Varying an antibody against the chaperone NapD

The target is NapD from Alphaproteobacteria: MPATECPSRREILTGRLSDHPVVAEAHVSSLVVHVRPEQAASARVAMECMPGVEIHAAAAGKLIVTLETESDAEIVTRLNAISLLDGVMSAALVFHHVEADAGSAAGRA

The starting antibody Fv is: VH: QVQLVQSGAEVKKPGSSVKVSCKASGYTFEDSAISWVRQAPGQGLEYLGIIDPYVGYTNYNEKFKGRVTITADKSTSTAYMELSSLRSEDTAVYYCARAEVDEEEMSVSLDVWGQGTMVTVSS VL: DVVMTQSPLSLPVTLGQPASISCRSSQSRLRKIVNSFLYWFQQRPGQSPRRLIYKASNRYSGVPDRFSGSGSGTDFTLKISRVEAEDVGVYYCMQSYKNPGTFGQGTKLEIK

The predicted pose of the binder on its target:
């Protein structure tokens, strides 16, 4: 297994659909994910392959995870996917912020 | 109370390896992560990586890819940082620090630091 | 890697006067969550670093009230309202929002 990233994952999952709205909202969420020791390695790999997911730190099996999405619905989809991973005991949303895309925000008067 | 005590200073030749220990006391070792940070003489702080001893998760600064290994021995409450293929620019004080995760604040604090271990790499 | 840029790098201050240290992130997207991963540390001469501020503006227990942090997004500030002799040392900001965590270059505070 490649150690930390899936080949082509970013290209596939960032909607290399090229149909993203020009006025996109950036949703940034913080999650706490609890994992069992037995599945921590596989859960880590699975989460790191999910679009917009980044693990920042871990202590006592609690992972601090950020999730960048384009919508509220994608937050729910990702949270559910993480919750269903083998060895994930819980996944909880702690913070959620919506920001205008930097390109969109910078151009407005 | 909560303490991190590091191994003593080391003098190394280029191309060799060094392994620094960090013994924790005053808390349950598996409840917190251990981070490693270094400081070259007269320079700022540089992050090396972290270990969660409970699940064995490690994450490293890519700058040191392949040269740094962080491990933990739960039975002795001791974390280790090993840096291989040493170069003169690796001369630094190496610190361990307890990384405390606060779920409610979504923060990771480096709240207790070891005394530092001077590693000198010279030919 | 996210570059944290501190200003000034050297800060001579008269005892009892205020001090202000800037920290700017190369992270180009403005995100409030970045505040949760923005920290300040103090390193007194000959000592290990110690914690001061987390979440950009929250003091850790035992940190005097004269220290305060502010800012969001890409621009952050540490202020000392009245500098005391014990405040001499080097101050570092750190971000851990993006791996790897990175520190600013440090700001050396000295008494004039």
């Amino acid at each position: 297994m490649p150690a930390t990233e899936c080949p082509s994952r970013r290209e596939i999952l960032t909607g290399r659909l090229s149909d993203h709205p020009v006025v996109a909202e950036a949703h940034v969420s913080s999650l706490v994910v609890h994992v069992r020791p037995e599945q921590a390695a596989s859960a880590r790999v699975a989460m790191e392959c999910m679009p917009g997911v980044e693990i920042h730190a871990a202590a006592a099996g609690k992972l601090i995870v950020t999730l960048e999405t384009e919508s509220d619905a994608e937050i729910v989809t990702r949270l559910n996917a993480i919750s269903l991973l083998d060895g994930v005991m819980s996944a909880a949303l702690v913070f959620h912020h919506v920001e205008a895309d930097a390109g969109s925000a910078a151009g407005r008067a | 109370q909560v303490q991190l005590v590091q191994s003593g200073a080391e003098v190394k030749k280029p191309g060799s390896s060094v392994k620094v220990s960090c013994k924790a006391s005053g808390y349950t070792f598996e409840d917190s992560a251990i981070s490693w940070v270094r400081q070259a003489p007269g320079q700022g702080l540089e992050y090396l990586g972290i270990i969660d001893p409970y699940v064995g998760y490690t994450n490293y600064n890519e700058k040191f890819k392949g040269r740094v290994t962080i491990t933990a021995d739960k039975s002795t409450s001791t974390a280790y940082m090993e840096l291989s293929s040493l170069r003169s620019e690796d001369t630094a004080v190496y610190y361990c620090a307890r990384a405390e995760v606060d779920e409610e604040e979504m923060s990771v604090s480096l709240d207790v630091w070891g005394q530092g271990t001077m590693v000198t790499v010279s030919s | 890697d996210v570059v944290m840029t501190q200003s000034p790098l050297s800060l001579p201050v008269t005892l009892g006067q205020p001090a202000s240290i800037s920290c700017r992130s190369s992270q180009s997207r403005l995100r409030k969550i970045v505040n949760s991963f923005l920290y300040w540390f103090q390193q007194r001469p000959g000592q290990s670093p110690r914690r001061l501020i987390y979440k950009a503006s929250n003091r850790y227990s035992g940190v005097p009230d004269r220290f305060s942090g502010s800012g969001s997004g890409t621009d952050f500030t540490l202020k000392i309202s009245r500098v005391e002799a014990e405040d001499v040392g080097v101050y570092y900001c750190m971000q851990s929002y993006k791996n790897p965590g990175t520190f600013g270059q440090g700001t050396k505070l000295e008494i004039k």

Each chain is numbered sequentially. Antibody residues are marked heavy or light, and all others belong to NapD. The site is mostly a surface of strands: the heavy chain covers the loop at Ala60 and Gly61 and a hydrophobic patch around Val32, Ile64 and Val94, while the light chain meets His56 and the acidic Glu54, Glu68 and Glu99. All structures and outcomes here are computed predictions, not measurements.

What does heavy D52S + light K32S do? The modelled interface improves, and both edits are kept. Heavy Asp52 hydrogen-bonds to the backbone from Ala59 to Gly61; serine bonds to Ala58 instead, and backbone bonds appear between heavy Glu30 and Ala60 and from the side chain of heavy Tyr57 to Ile55. Light Ser32 adds hydrogen bonds to His97 and Glu99. This round alone cannot divide the credit.

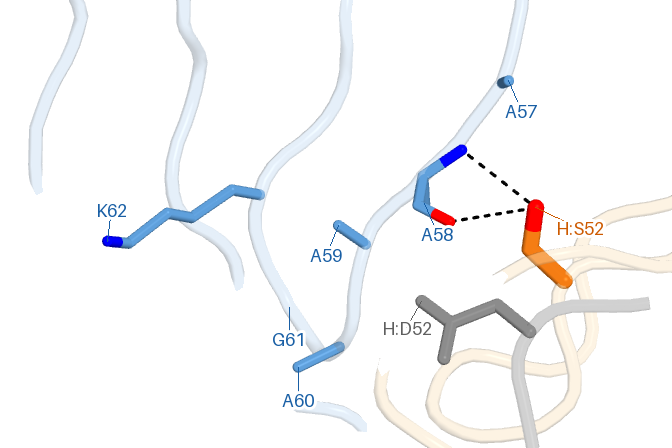
Heavy D52S beside NapD Ala57 to Lys62, with the old side chain gray, the new one orange and the target blue. These views use one predicted model apiece and draw its polar contacts as dashes; some don't hold up in repeat predictions, and the text doesn't count them.

How does heavy V55K + Y57P fare? The modelled interface deteriorates sharply. Heavy Val55 ordinarily rests on Ala40, and heavy Tyr57 on Arg44 and Ile55. The variant cannot be placed reliably, so its contacts are unknown, though proline may distort the antibody's backbone.

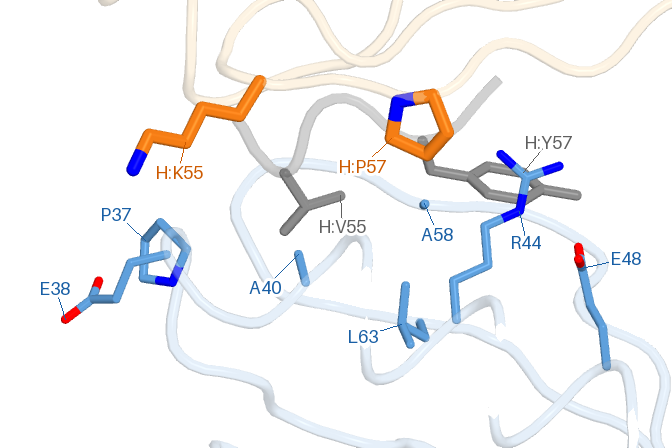
Heavy V55K + Y57P with NapD Pro37, Ala40 and Arg44.

What about heavy S32R? It causes a large deterioration in the modelled interface. Serine and arginine both merely graze Ala58, while elsewhere light Ser32 loses its backbone bond to Glu99 and light Phe37 leaves Thr66. The local contacts do not explain the loss.

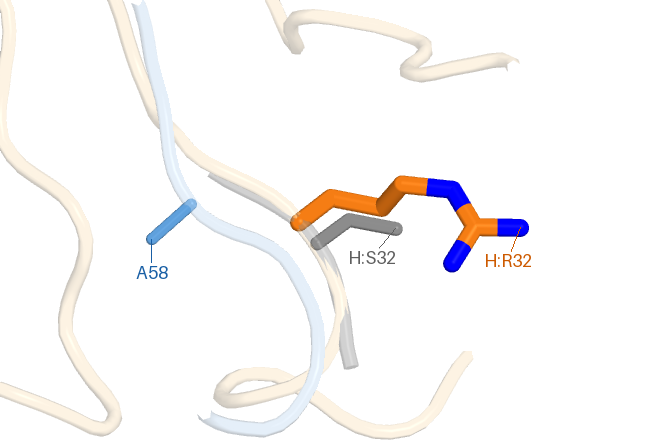
Heavy S32R next to NapD Ala58.

What follows from heavy E30T + light Y97S? The modelled interface improves, making this the best design so far. Heavy Thr30 retains the backbone bond to Ala60. Light Tyr97 lies against Val28, Thr66 and Glu68, contacts that serine gives up, while light Ile33 gains Thr66. Removing the ring may let neighbours settle, but neither edit is isolated here.

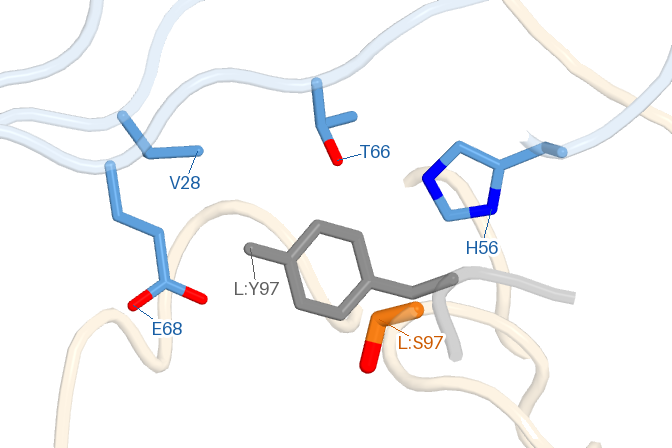
Light Y97S with NapD Val28, His56, Thr66 and Glu68.

How does heavy I50T + light R31K compare? The modelled interface deteriorates greatly. Light Lys31 preserves the backbone bond to Glu99, but heavy Thr50 loses isoleucine's faint contact with His56 and Ala57. Heavy Tyr57 also parts from Ala57, and heavy Met106 from Phe95. Isoleucine may support that packing, although either edit could be responsible.

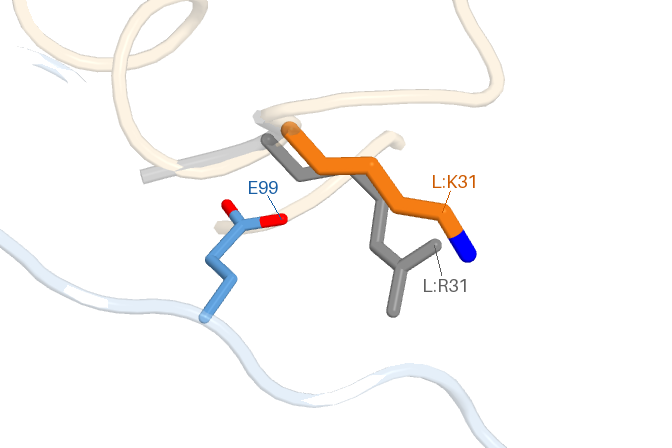
Light R31K beside NapD Glu99.

What happens with light L30V + K98R? The modelled interface holds steady, and the pair is not adopted. The shorter light Val30 keeps Val28 and Glu68 but no longer reaches Ala26 or His27. Light Arg98, positive like lysine, maintains the salt bridge to Glu68.

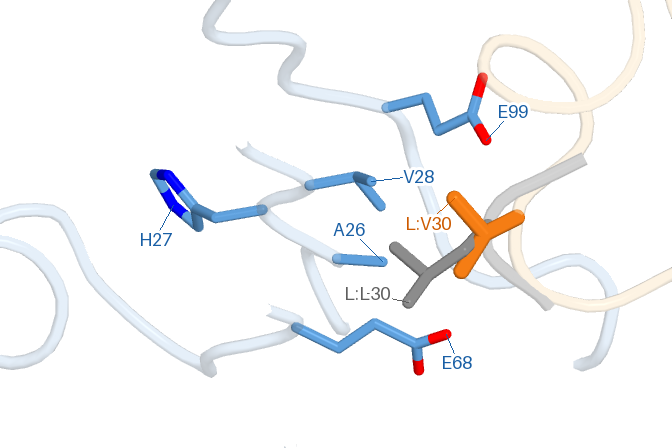
Light L30V among NapD Ala26, His27, Val28 and Glu68.

And heavy S32D? This improves the modelled interface and is carried forward. Aspartate, like serine, only brushes Ala58, though heavy Val101 now packs there too. Since arginine does so poorly at this position, a small, negative side chain may suit the surroundings, but no salt bridge confirms that reading.

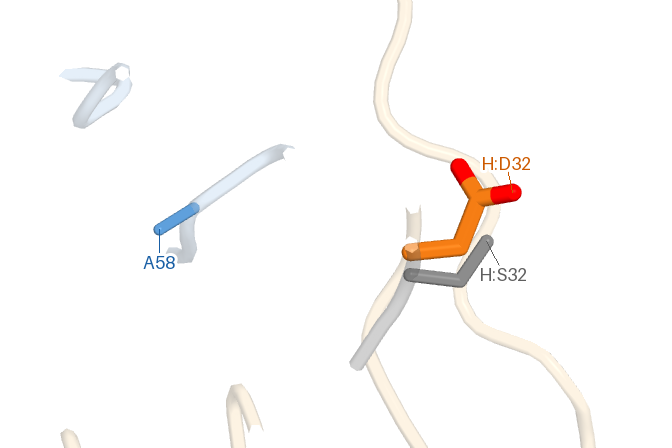
Heavy S32D next to NapD Ala58.

Where does light R31N + S32R lead? The modelled interface is about the same, so the best design so far stands. Light Asn31 bonds to Glu99 through its backbone, just as arginine does. Light Arg32 gives up serine's packing on His97 and backbone bond to Glu99, which suggests that those contacts are dispensable.

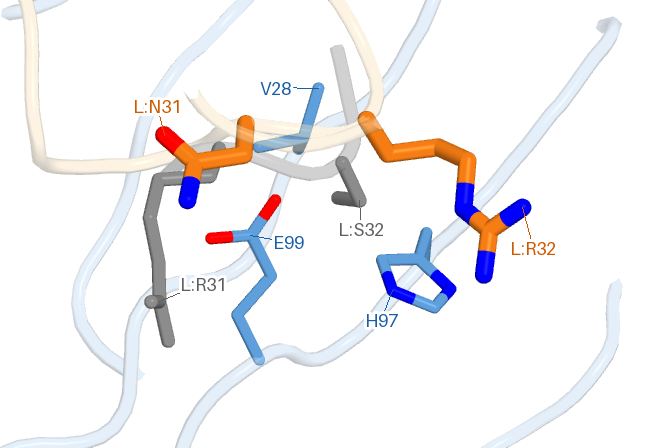
Light R31N + S32R near NapD Val28, His97 and Glu99.

What is the effect of heavy Y57M? It leaves the modelled interface essentially unchanged and is not kept. Methionine still lies against Arg44, Ile55 and Ala57, but lacks tyrosine's contact with His56 and hydrogen bond to the Ile55 backbone. The retained packing, along with a new bond from heavy Asn59 to Arg44, may make up the difference.

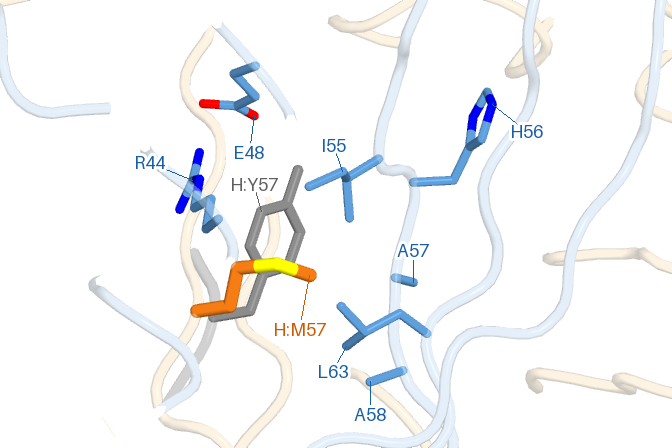
Heavy Y57M with NapD Arg44, Ile55, His56 and Ala57.

What does heavy S52D change? With the starting residue restored, the modelled interface deteriorates badly. Aspartate swaps serine's bond to Ala58 for bonds along Ala59 to Gly61, while the bonds from heavy Thr30 to Ala60 and heavy Tyr57 to Ile55 disappear. This single edit shows that the serine matters, probably because a small, neutral group leaves its neighbours free to reach the target backbone.

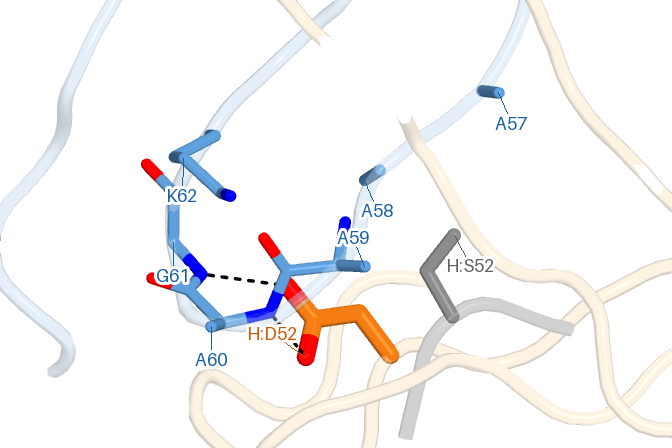
Heavy S52D beside NapD Ala57 to Lys62.

How does heavy Y54W + M106L turn out? The modelled interface deteriorates steeply. Heavy Trp54 keeps tyrosine's contacts and adds Val35, Ala58 and Ala59. Heavy Leu106 holds Ser30, Ile64 and Val94 but loses methionine's reach to Leu31, Val32 and Phe95, and the salt bridge from heavy Glu103 to Lys62 breaks. The bulkier ring or the shorter, branched leucine could be to blame.

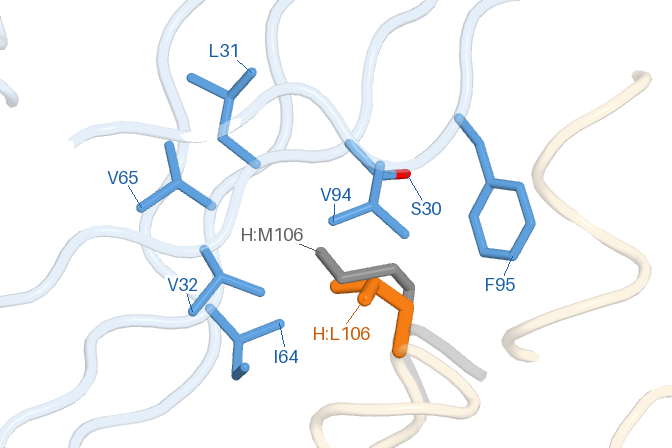
Heavy M106L with NapD Ser30 to Val32, Ile64, Val94 and Phe95.

What comes of light R29S? The modelled interface stays level, and the edit is set aside. Light Arg29 forms a salt bridge with Glu70, whereas serine only skims Glu68. That charge pair seems to contribute little, as is common for salt bridges exposed to water.

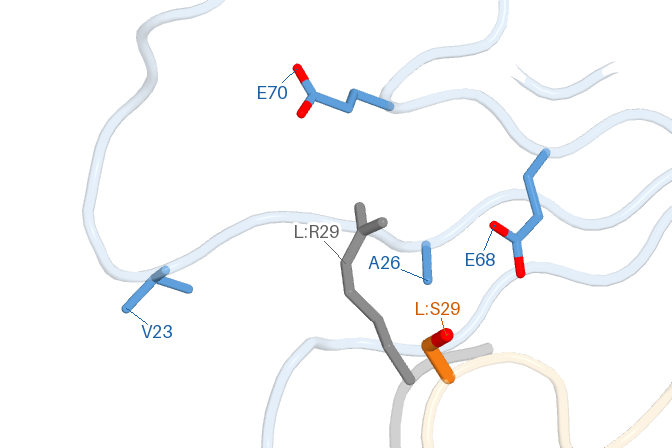
Light R29S near NapD Glu68 and Glu70.

How about heavy I50Q + light N99D? The modelled interface deteriorates severely, and the antibody shifts on its target. Light Asn99 hydrogen-bonds to Glu54 and the Ile55 backbone; aspartate loses these bonds, plausibly because its side chain cannot donate them and is repelled by Glu54. Heavy Gln50, like isoleucine, makes only glancing contact, but may share the blame.

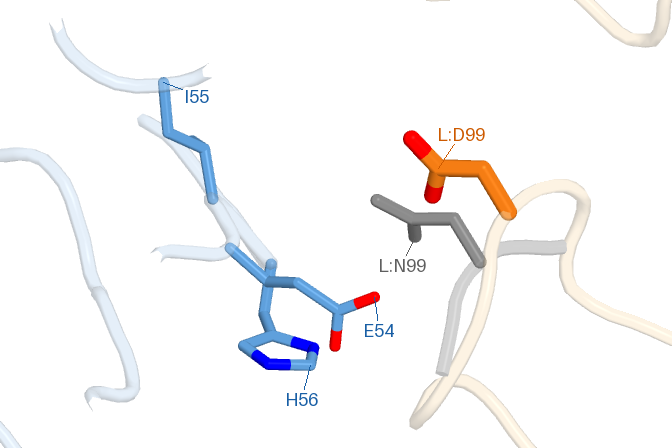
Light N99D beside NapD Glu54, Ile55 and His56.

What does heavy M106L + light N99G bring? The result is a large deterioration of the modelled interface. Leucine again misses Leu31, Val32 and Phe95. Light Gly99 keeps the backbone bond to Glu54 but has no side chain to replace asparagine's other contacts. Both losses probably count, though neither edit is tested alone.

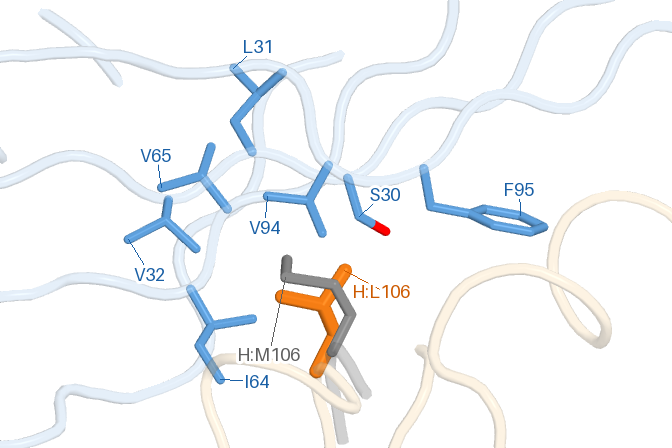
Heavy M106L among NapD Leu31, Val32, Ile64 and Phe95.

And heavy Y57N? The modelled interface deteriorates drastically, leaving no trustworthy placement from which to read contacts. Tyrosine covers Arg44 and Ile55 to Ala57. Since methionine serves about as well, the likely need here is a large surface for packing, which the short, polar asparagine lacks.

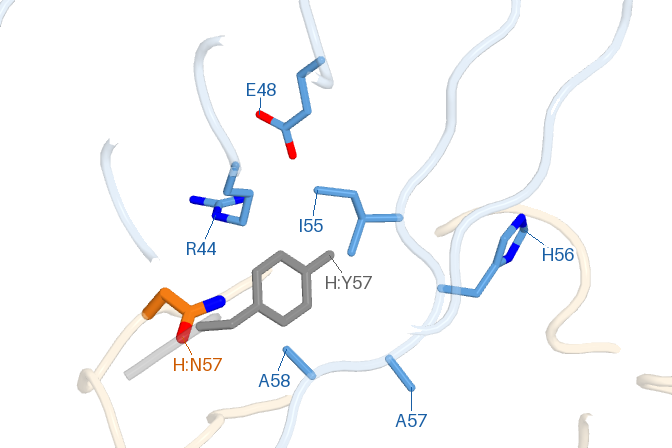
Heavy Y57N with NapD Arg44 and Ile55 to Ala58.

What does light S32R do by itself? The modelled interface hardly changes, and serine stays. Arginine still rests on His97 but drops the backbone bond to Glu99, again suggesting a tolerant position.

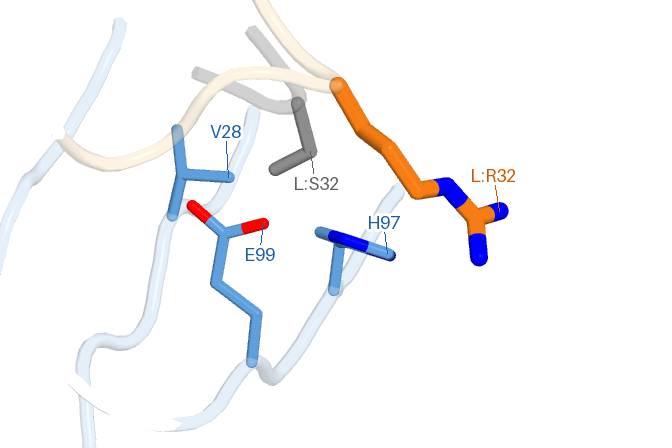
Light S32R near NapD Val28, His97 and Glu99.

The best design overall comes from the seventh round and carries heavy E30T + S32D + D52S and light K32S + Y97S. Its modelled interface is greatly improved over the start and is predicted with confidence.

Its sequence is: VH: QVQLVQSGAEVKKPGSSVKVSCKASGYTFTDDAISWVRQAPGQGLEYLGIISPYVGYTNYNEKFKGRVTITADKSTSTAYMELSSLRSEDTAVYYCARAEVDEEEMSVSLDVWGQGTMVTVSS VL: DVVMTQSPLSLPVTLGQPASISCRSSQSRLRSIVNSFLYWFQQRPGQSPRRLIYKASNRYSGVPDRFSGSGSGTDFTLKISRVEAEDVGVYYCMQSSKNPGTFGQGTKLEIK

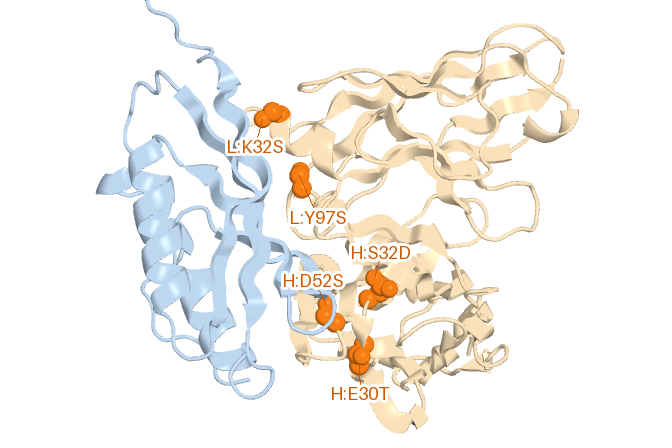
The final complex, with NapD pale blue, the antibody pale orange and the side chains that differ from the start as orange spheres.

Against NapD, the predictions favor an antibody that hydrogen-bonds along the stretch from Glu54 to Ala60 and covers the neighbouring hydrophobic patch. Single edits give the clearest guidance: serine over aspartate at heavy 52, a large packing residue such as tyrosine or methionine at heavy 57, and aspartate at heavy 32. Paired edits suggest, less directly, keeping the long, flexible heavy Met106 on the patch, the neutral amide of light Asn99 beside Glu54, and the hydrophobic heavy Ile50.

Light positions 29 and 32 appear more forgiving, and either lysine or arginine at light 98 pairs with Glu68. The predictions argue against arginine at heavy 32, aspartate at heavy 52 and asparagine at heavy 57, and more tentatively against proline at heavy 57, leucine at heavy 106 and an acid or glycine at light 99.